Changing a nanobody against a stress-response barrel protein

A phenylalanine sits on a helix, with glutamates a few residues to either side, at the site studied here. The target is a stress-response A/B barrel domain-containing protein from the FCB group of bacteria, and the binder is a nanobody.

Target sequence: MPVTHILMYRFKEGVPDSRIDEHLAFIEGMRGQFDGRIDLRCGRDVRSDRRQYTHGFVMTFESAETLAAYNKADLHTELVQTFRDDVEDKVVFDSDMVTDD

Starting nanobody: QVQLQESGGGLVQPGGSLRLSCAASGDVSSIKLLGWYRQSPGKQRELVATIFSSGSTYHVYSVKGRFTISRENAKNAWYLQMNSLKPEDTGVYYCHAFSRDKSHSWGQGTQVTVSS

In silico complex, binder last:
């Protein structure tokens, strides 16, 4: 059963837009590099007012097993460690999400 | 559209050095990041290093201090300088580009063999 992996990020004050763009480019550049990852979308919040979280990522995996493999992958670990110091807070949500069918 | 061509692979003794090159053609100004990946026999392709259009670089822990990714703007070329090579570094090395239009481009790969 496909699993949707959702993240929302807030970056620390003073992190420049160019560095945030590097985060987005790195994550998008990894698209298709993992077995079982079906899709990835990411972007900025479209609202101009300040929000607790400013960037979001939605990934779809074939199953809970492929999501677990992604979370344990060396590439994922390196991504988290590389950008950890720029991130103030994040929220993660994983679900098979009920569809209106 | 971006086309990538690797070169510089070969056979080298442990402790030796190689410099891989990636030449890009096409819409080169659209490249947001370029990465070197490697694939050892029987394993999945893994990231080695990335350089962003800003010039910022990233190297995975296993190669940090030994490998250096760099760019030569005048030649539309990227390099992976590999020093202190180990048998574990053996594999096919691929150049990868991610572009503004969200396209992915891969080179054909170049073999690196570290053997006594």
């Amino acid at each position: 059963m496909p699993v949707t992996h959702i993240l929302m990020y807030r970056f620390k004050e003073g992190v420049p837009d160019s560095r945030i763009d590097e985060h987005l480019a790195f994550i998008e550049g990894m698209r298709g590099q993992f077995d079982g990852r079906i899709d990835l979308r990411c972007g900025r919040d479209v609202r101009s007012d300040r929000r607790q979280y400013t960037h979001g990522f939605v990934m779809t995996f074939e199953s809970a097993e492929t999501l677990a493999a992604y979370n344990k992958a060396d590439l994922h670990t390196e991504l988290v460690q590389t950008f950890r110091d720029d991130v103030e807070d994040k929220v993660v949500f994983d679900s098979d999400m009920v569809t209106d069918d | 559209q971006v086309q990538l061509q690797e070169s510089g692979g070969g056979l080298v003794q442990p402790g030796g050095s190689l410099r891989l090159s990636c030449a890009a053609s096409g819409d080169v100004s659209s490249i947001k990041l370029l990465g070197w990946y490697r694939q050892s026999p029987g394993k999945q392709r893994e990231l080695v290093a990335t350089i962003f259009s800003s010039g910022s670089t990233y190297h995975v822990y296993s190669v940090k201090g030994r490998f250096t990714i760099s760019r030569e703007n005048a030649k539309n070329a990227w390099y992976l300088q590999m020093n202190s090579l180990k048998p574990e570094d053996t594999g096919v090395y691929y150049c990868h580009a991610f572009s503004r239009d969200k396209s992915h481009s891969w080179g054909q790969g170049t073999q690196v063999t570290v053997s006594s």

All structures and outcomes here are computed, and none has been checked by experiment. Residues are numbered sequentially along each chain, not by an antibody scheme. Each variant is built on the baseline, the best design so far, and compared with it. The first baseline is the starting nanobody, which has no reliable pose on the target, so its contacts are unknown.

1. What happens with histidine in place of the binder's Phe52 in CDR2 and asparagine in place of Lys102 in CDR3? Result: The variant is predicted to bind worse. It has no dependable pose either, so contacts cannot explain the loss.

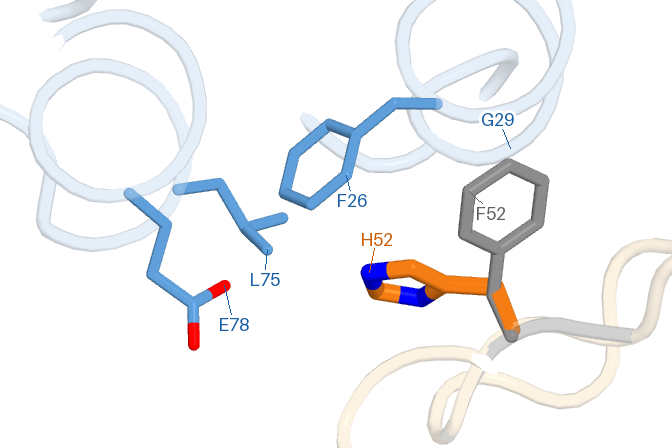
Histidine in place of Phe52 (old side chain gray, new orange, target blue), with the old binder laid onto the new pose and target Phe26, Gly29, Leu75 and Glu78 drawn. Only one of the repeated predictions is pictured each time, with dashes for its possible hydrogen bonds; the discussion ignores those that don't recur across predictions.

2. How does the binder fare with methionine in place of Phe52, proline in place of Ser54 (CDR2) and leucine in place of Phe98 (CDR3)? Result: The modelled interaction gets weaker. Two aromatic rings go and the backbone is constrained, but with placement still uncertain, no one change can be blamed.

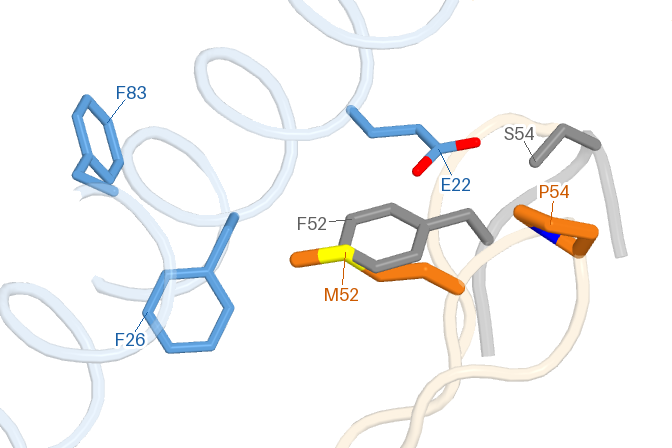
Methionine in place of Phe52 and proline in place of Ser54, with target Glu22, Phe26 and Phe83.

3. What about valine in place of the binder's Leu33 in CDR1 and histidine in place of Ser56 in CDR2? Result: This pair comes out behind in the prediction, again without a settled pose to show why.

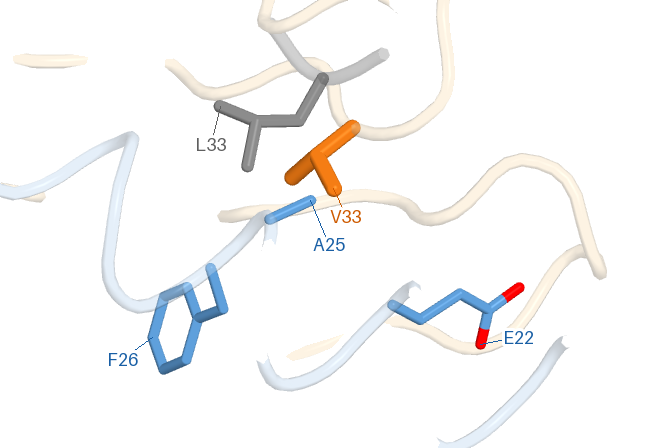
Valine in place of Leu33, with target Glu22, Ala25 and Phe26.

4. What follows from glutamine in place of Lys32 and isoleucine in place of Leu33, both in the binder's CDR1? Result: Removing the charge and reshaping its neighbor is predicted to be harmful. The docking remains unresolved.

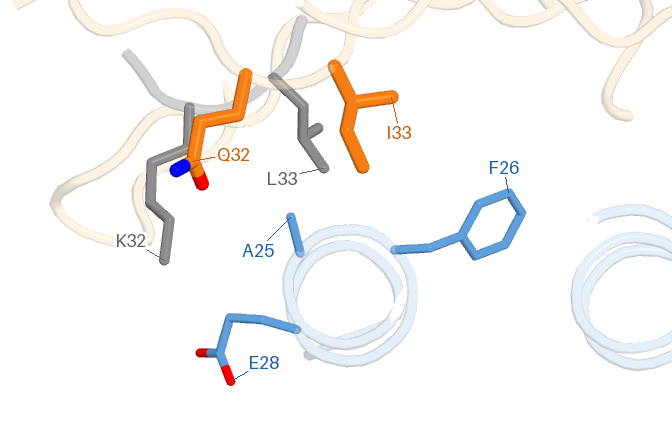
Glutamine in place of Lys32 and isoleucine in place of Leu33, with target Ala25, Phe26 and Glu28.

5. What does tryptophan in place of the binder's Phe98 do alone? Result: With the larger ring, the nanobody is predicted to bind worse, and no trustworthy contacts emerge.

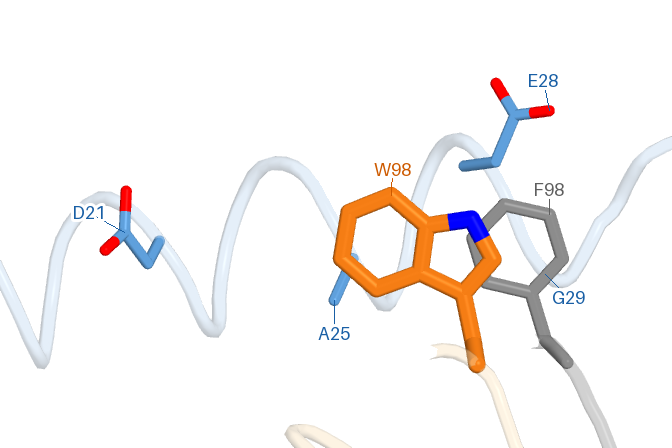
Tryptophan in place of Phe98, with target Asp21, Ala25, Glu28 and Gly29.

6. How about tyrosine in place of the binder's Phe52 and leucine in place of His96 in CDR3? Result: The variant falls behind in the prediction and finds no clear position. The starting nanobody remains the baseline.

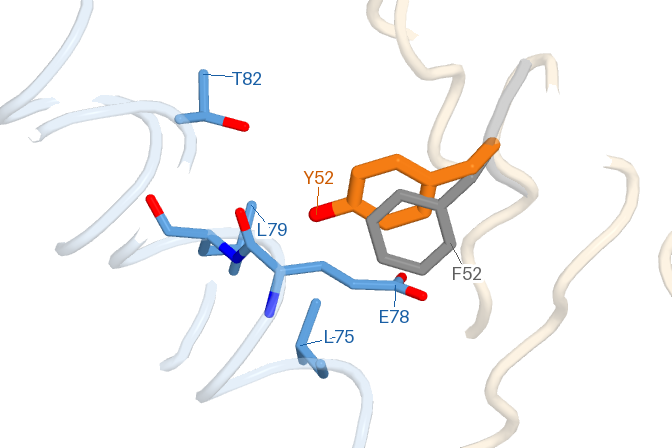
Tyrosine in place of Phe52, with the old binder laid onto the new pose and target Leu75, Glu78, Leu79 and Thr82 drawn.

7. What comes of arginine in place of Ser56 and histidine in place of Tyr58, both in the binder's CDR2? Result: The modelled interaction gets stronger, and a credible pose appears. Arg56 forms a salt bridge with target Glu22 and lies against target Arg19 despite their like charges. His58 hydrogen-bonds to target Glu78 and rests on Phe26 and Thr82. Pairing with glutamates on two helical stretches probably anchors the loop. Both changes enter the baseline.

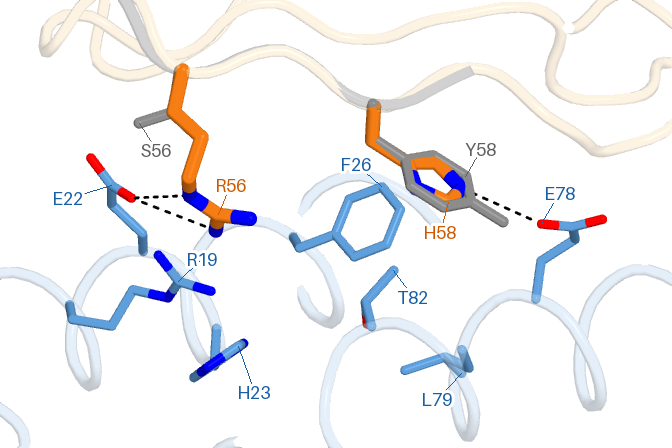
Arginine in place of Ser56 and histidine in place of Tyr58, with target Arg19, Glu22, Phe26, Glu78 and Thr82.

8. In the binder's CDR3, Lys102 forms a salt bridge with target Glu28, while His104 hydrogen-bonds to that residue's backbone and touches Gly29. What if tyrosine stands in place of Lys102 and serine in place of His104? Result: The variant is predicted to bind far worse, and the pose becomes unreliable. Altering both partners of Glu28 at once may unmoor the loop, though their shares cannot be separated here.

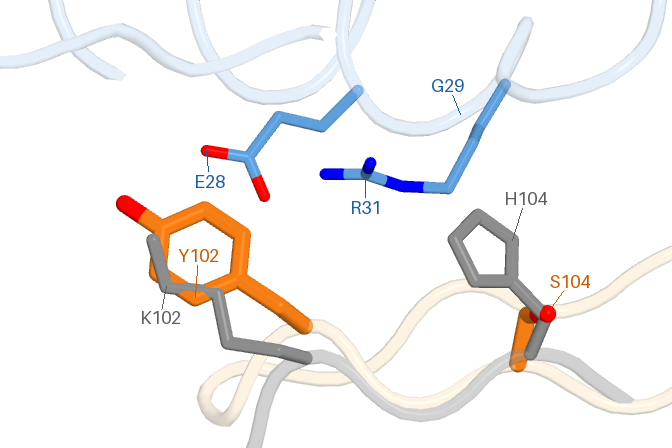
Tyrosine in place of Lys102 and serine in place of His104, with the variant laid onto the earlier pose and target Glu28, Gly29 and Arg31 drawn.

9. In CDR2, the binder's Thr50 touches target Phe26, Phe52 lies against Glu22 and Phe26, and His59 grazes Glu78. What happens with phenylalanine in place of Thr50, alanine in place of Phe52 and lysine in place of His59? Result: The modelled interaction gets much weaker, and no firm pose survives. Moving the ring from position 52 to 50 may spoil the fit around Phe26, but none of the three changes is isolated.

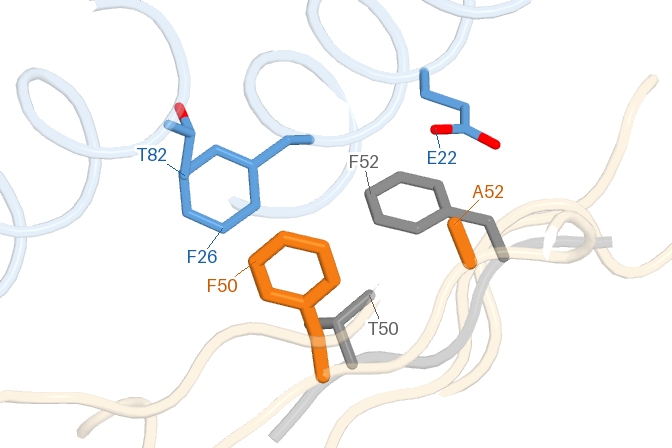
Phenylalanine in place of Thr50 and alanine in place of Phe52, with target Glu22, Phe26 and Thr82.

10. The binder's Leu33 touches target Ala25, Leu34 has no lasting contact, and His104 meets Glu28 and Gly29. What about tryptophan in place of Leu33, valine in place of Leu34 and serine in place of His104? Result: The trio comes out ahead in the prediction and is carried forward. Trp33 spreads over target Ala25, Phe26, Gly29 and Met30 and hydrogen-bonds to the Ala25 backbone. Val34 stays off the target, and Ser104 only brushes Gly29. Binder Tyr37 gains a hydrogen bond to target Gln33, while binder His58 leaves Phe26 and His96 leaves Gly29. Alanine and glycine leave room on a helix for a broad ring, so tryptophan is a plausible, though unproven, source of the gain.

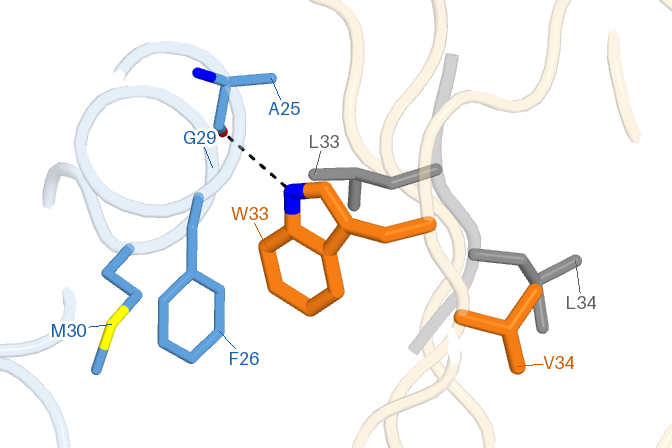
Tryptophan in place of Leu33 and valine in place of Leu34, with target Ala25, Phe26, Gly29 and Met30.

11. What does alanine do in place of the binder's Thr50, which touches target Phe26? Result: The change is predicted to be helpful and joins the baseline. Ala50 keeps the contact. A small nonpolar side chain may suit the ring better than a branched one bearing a hydroxyl, which also fits the setback of the variant containing bulky Phe50.

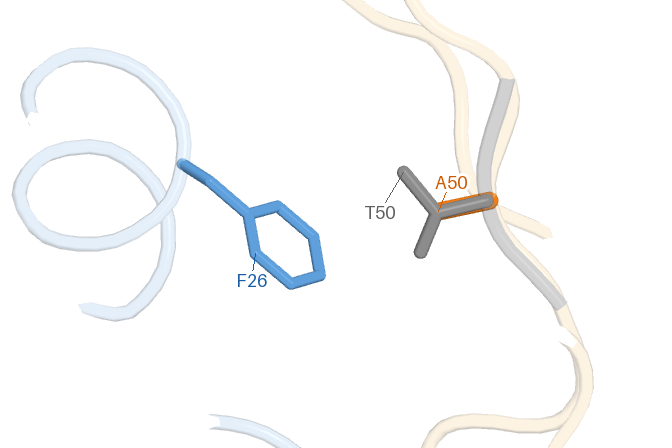
Alanine in place of Thr50, with target Phe26.

12. The binder's Phe98 covers target Ala25, Glu28 and Gly29, whereas Ser29 (CDR1) and Asp101 (CDR3) make no lasting contact. What follows from proline in place of Ser29, tyrosine in place of Phe98 and isoleucine in place of Asp101? Result: The variant lands far behind in the prediction. Tyr98 keeps the ring's contacts and hydrogen-bonds to Glu28, and the other two stay off the target. Binder Lys102 loses its salt bridge, and binder Leu47 leaves target Leu75. This variant alone cannot identify the cause.

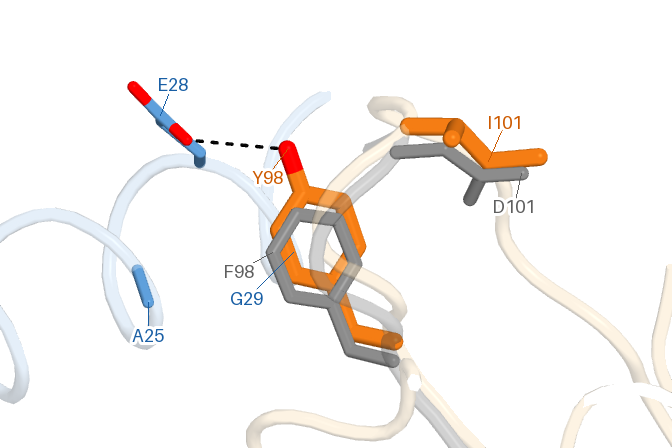
Tyrosine in place of Phe98 and isoleucine in place of Asp101, with target Ala25, Glu28 and Gly29.

13. And tyrosine in place of Phe98 by itself, where the binder's ring meets target Ala25, Glu28 and Gly29? Result: The change is predicted to be harmless but brings no gain, so it is not kept. Tyr98 hydrogen-bonds to Glu28 while Lys102 loses its salt bridge there, suggesting an even trade of polar partners.

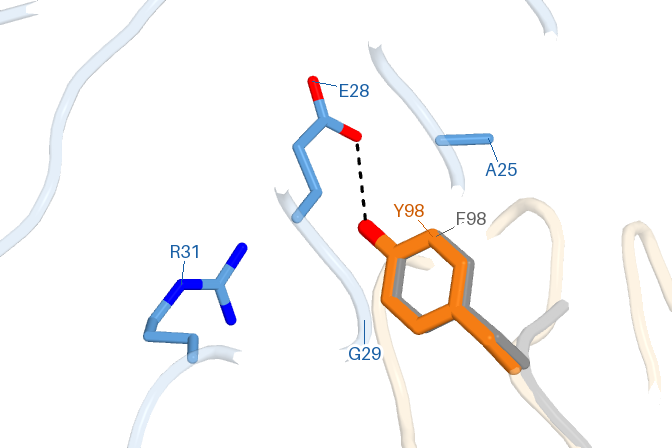
Tyrosine in place of Phe98, with target Ala25, Glu28, Gly29 and Arg31.

14. What about tyrosine alone in place of the binder's Lys102, the salt-bridge partner of target Glu28? Result: Predicted binding is far worse. Tyr102 merely leans on Glu28. Binder Arg56 loses a hydrogen bond to the target's Thr82 backbone, and new contacts from binder Leu47 to Phe26 and Trp106 to Gln33 do not compensate. Unlike in variant 13, no hydrogen bond replaces the salt bridge, so Glu28 seems to need a polar partner.

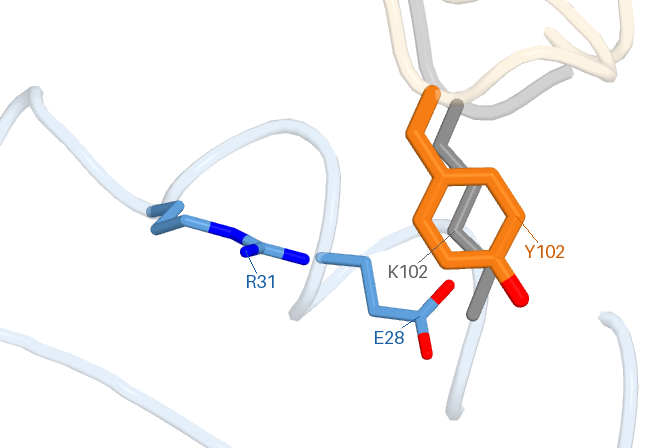
Tyrosine in place of Lys102, with target Glu28 and Arg31.

15. How does the binder fare with tyrosine in place of Phe98, which faces target Ala25, Glu28 and Gly29, and isoleucine in place of the noncontacting Asp101? Result: The modelled interaction weakens sharply. Tyr98 again displaces Lys102 as Glu28's partner. Binder Leu47 shifts from target Leu75 to Phe26, and binder Tyr61 loses its backbone hydrogen bond to Glu78. Since tyrosine alone is neutral, suspicion falls on isoleucine.

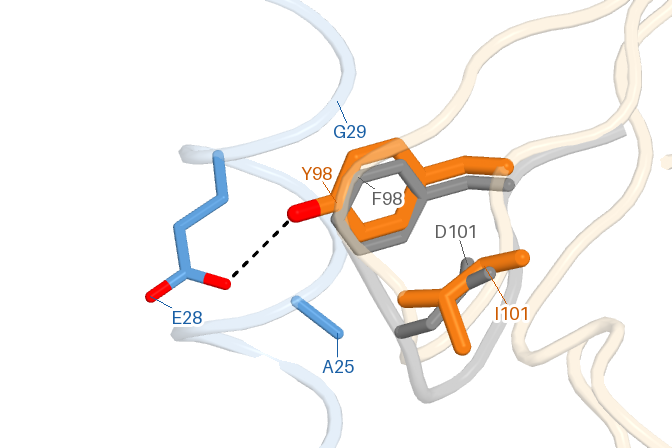
Tyrosine in place of Phe98 and isoleucine in place of Asp101, with target Ala25, Glu28 and Gly29.

16. The binder's Arg56 now sits near target Arg19, forms a salt bridge with Glu22, and hydrogen-bonds to His23 and the Thr82 backbone. What does lysine do in its place? Result: The change is predicted to be very harmful, and the pose is no longer dependable. Charge alone appears insufficient: arginine's flat guanidinium group can serve several partners over a wider span than lysine's single amino group.

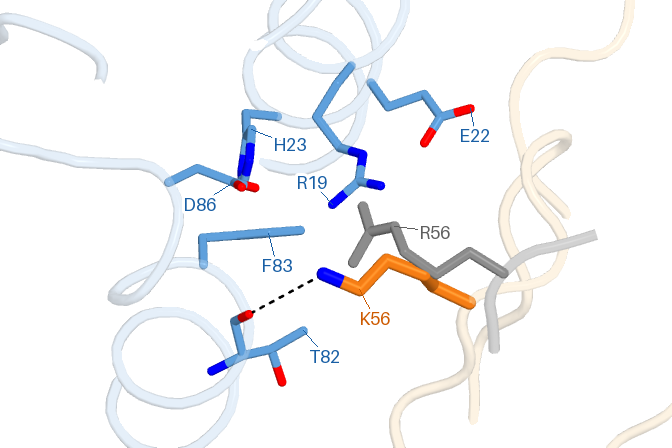
Lysine in place of Arg56, with target Arg19, Glu22, His23 and Thr82.

17. What does isoleucine do alone in place of the binder's Asp101, which has no steady hold on the target? Result: The variant is predicted to bind much worse. Ile101 makes no steady contact either, yet binder Ala50 leaves target Phe26 and Arg56 loses its hydrogen bonds to His23 and Thr82. Binder Leu47 gains contact with Phe26, and His58 a hydrogen bond to Thr82. Direct contacts do not explain the loss; aspartate may help shape CDR3.

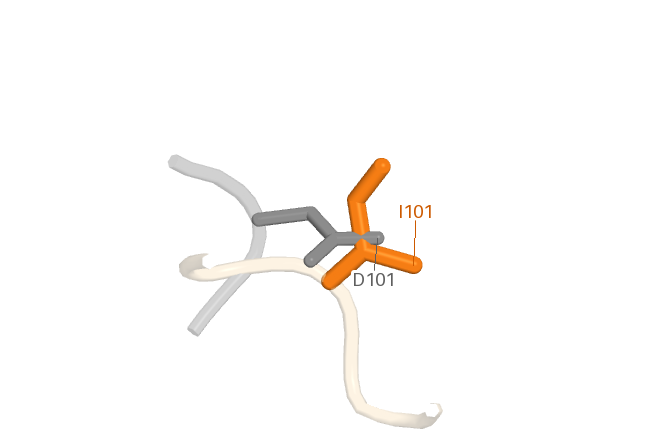
Isoleucine in place of Asp101, with no target residue close enough to be drawn.

18. What about proline in place of the binder's noncontacting Ser29, with tyrosine in place of Phe98 over target Ala25, Glu28 and Gly29? Result: The pair comes out level in the prediction, and the baseline stands. Pro29 stays off the target, and Tyr98 repeats its trade with Lys102. This further implicates isoleucine in variant 12.

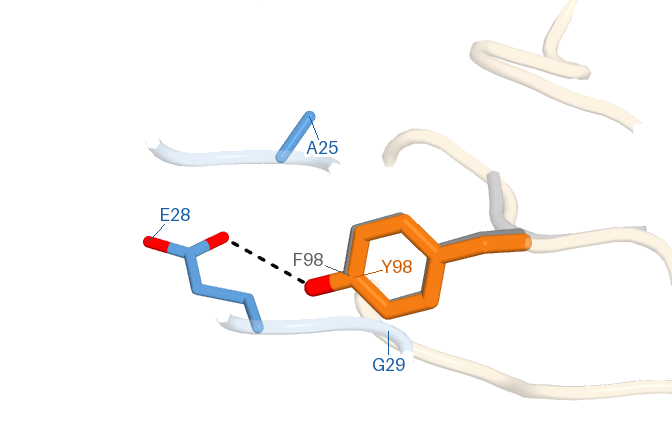
Tyrosine in place of Phe98, with target Ala25, Glu28 and Gly29.

19. What happens with serine, the starting residue, in place of the binder's Arg56, which links target Glu22, His23 and Thr82 beside Arg19? Result: The modelled interaction gets far weaker. Ser56 only skims Arg19 and Glu22. Binder Leu47 moves from target Leu75 to Phe26, and Tyr61 loses its hydrogen bond to Glu78. Serine is probably too short to bridge the site, which supports a real role for arginine in variant 7.

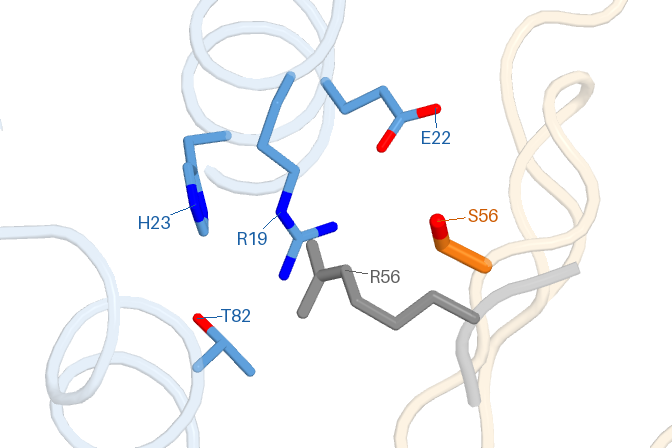
Serine in place of Arg56, with target Arg19, Glu22, His23 and Thr82.

The best design overall is variant 11, carrying Trp33, Val34, Ala50, Arg56, His58 and Ser104. It is predicted to bind far better than the start, with moderate confidence in its interface.

Final nanobody: QVQLQESGGGLVQPGGSLRLSCAASGDVSSIKWVGWYRQSPGKQRELVAAIFSSGRTHHVYSVKGRFTISRENAKNAWYLQMNSLKPEDTGVYYCHAFSRDKSSSWGQGTQVTVSS

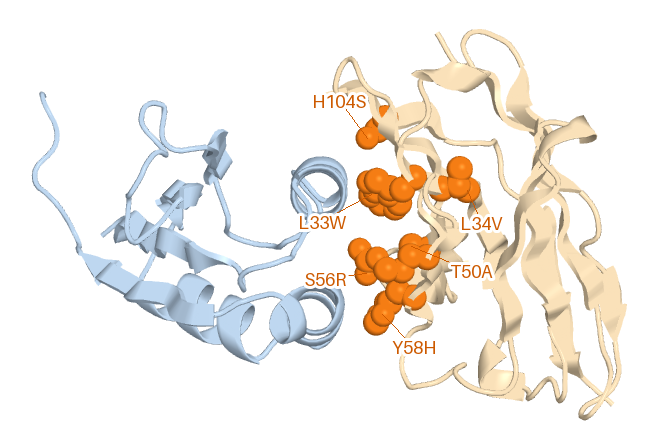
The whole final complex, with the target pale blue, the binder pale orange and side chains that differ from the start as orange spheres.

What does this target want from a binder? The predictions favor nonpolar cover for the helical patch at target Ala25, Phe26 and Gly29, supplied by aromatic rings at binder positions 33, 52 and 98 and a small alanine at 50. Around that patch they favor partners for the target's glutamates: arginine at binder position 56 for Glu22, also reaching His23 and Thr82, and Lys102 or, about equally, Tyr98 for Glu28. Binder His58 and the Tyr61 backbone hydrogen-bond to Glu78, while framework Tyr37, Gln44 and Leu47 meet target Gln33, Asp35 and Leu75, though none of these is tested alone.

The predictions argue against lysine or serine at binder position 56, tyrosine at 102 and, less certainly, bulk at 50 or loss of the ring at 52. They also disfavor isoleucine in place of Asp101, a residue that matters in the model without any steady contact with the target.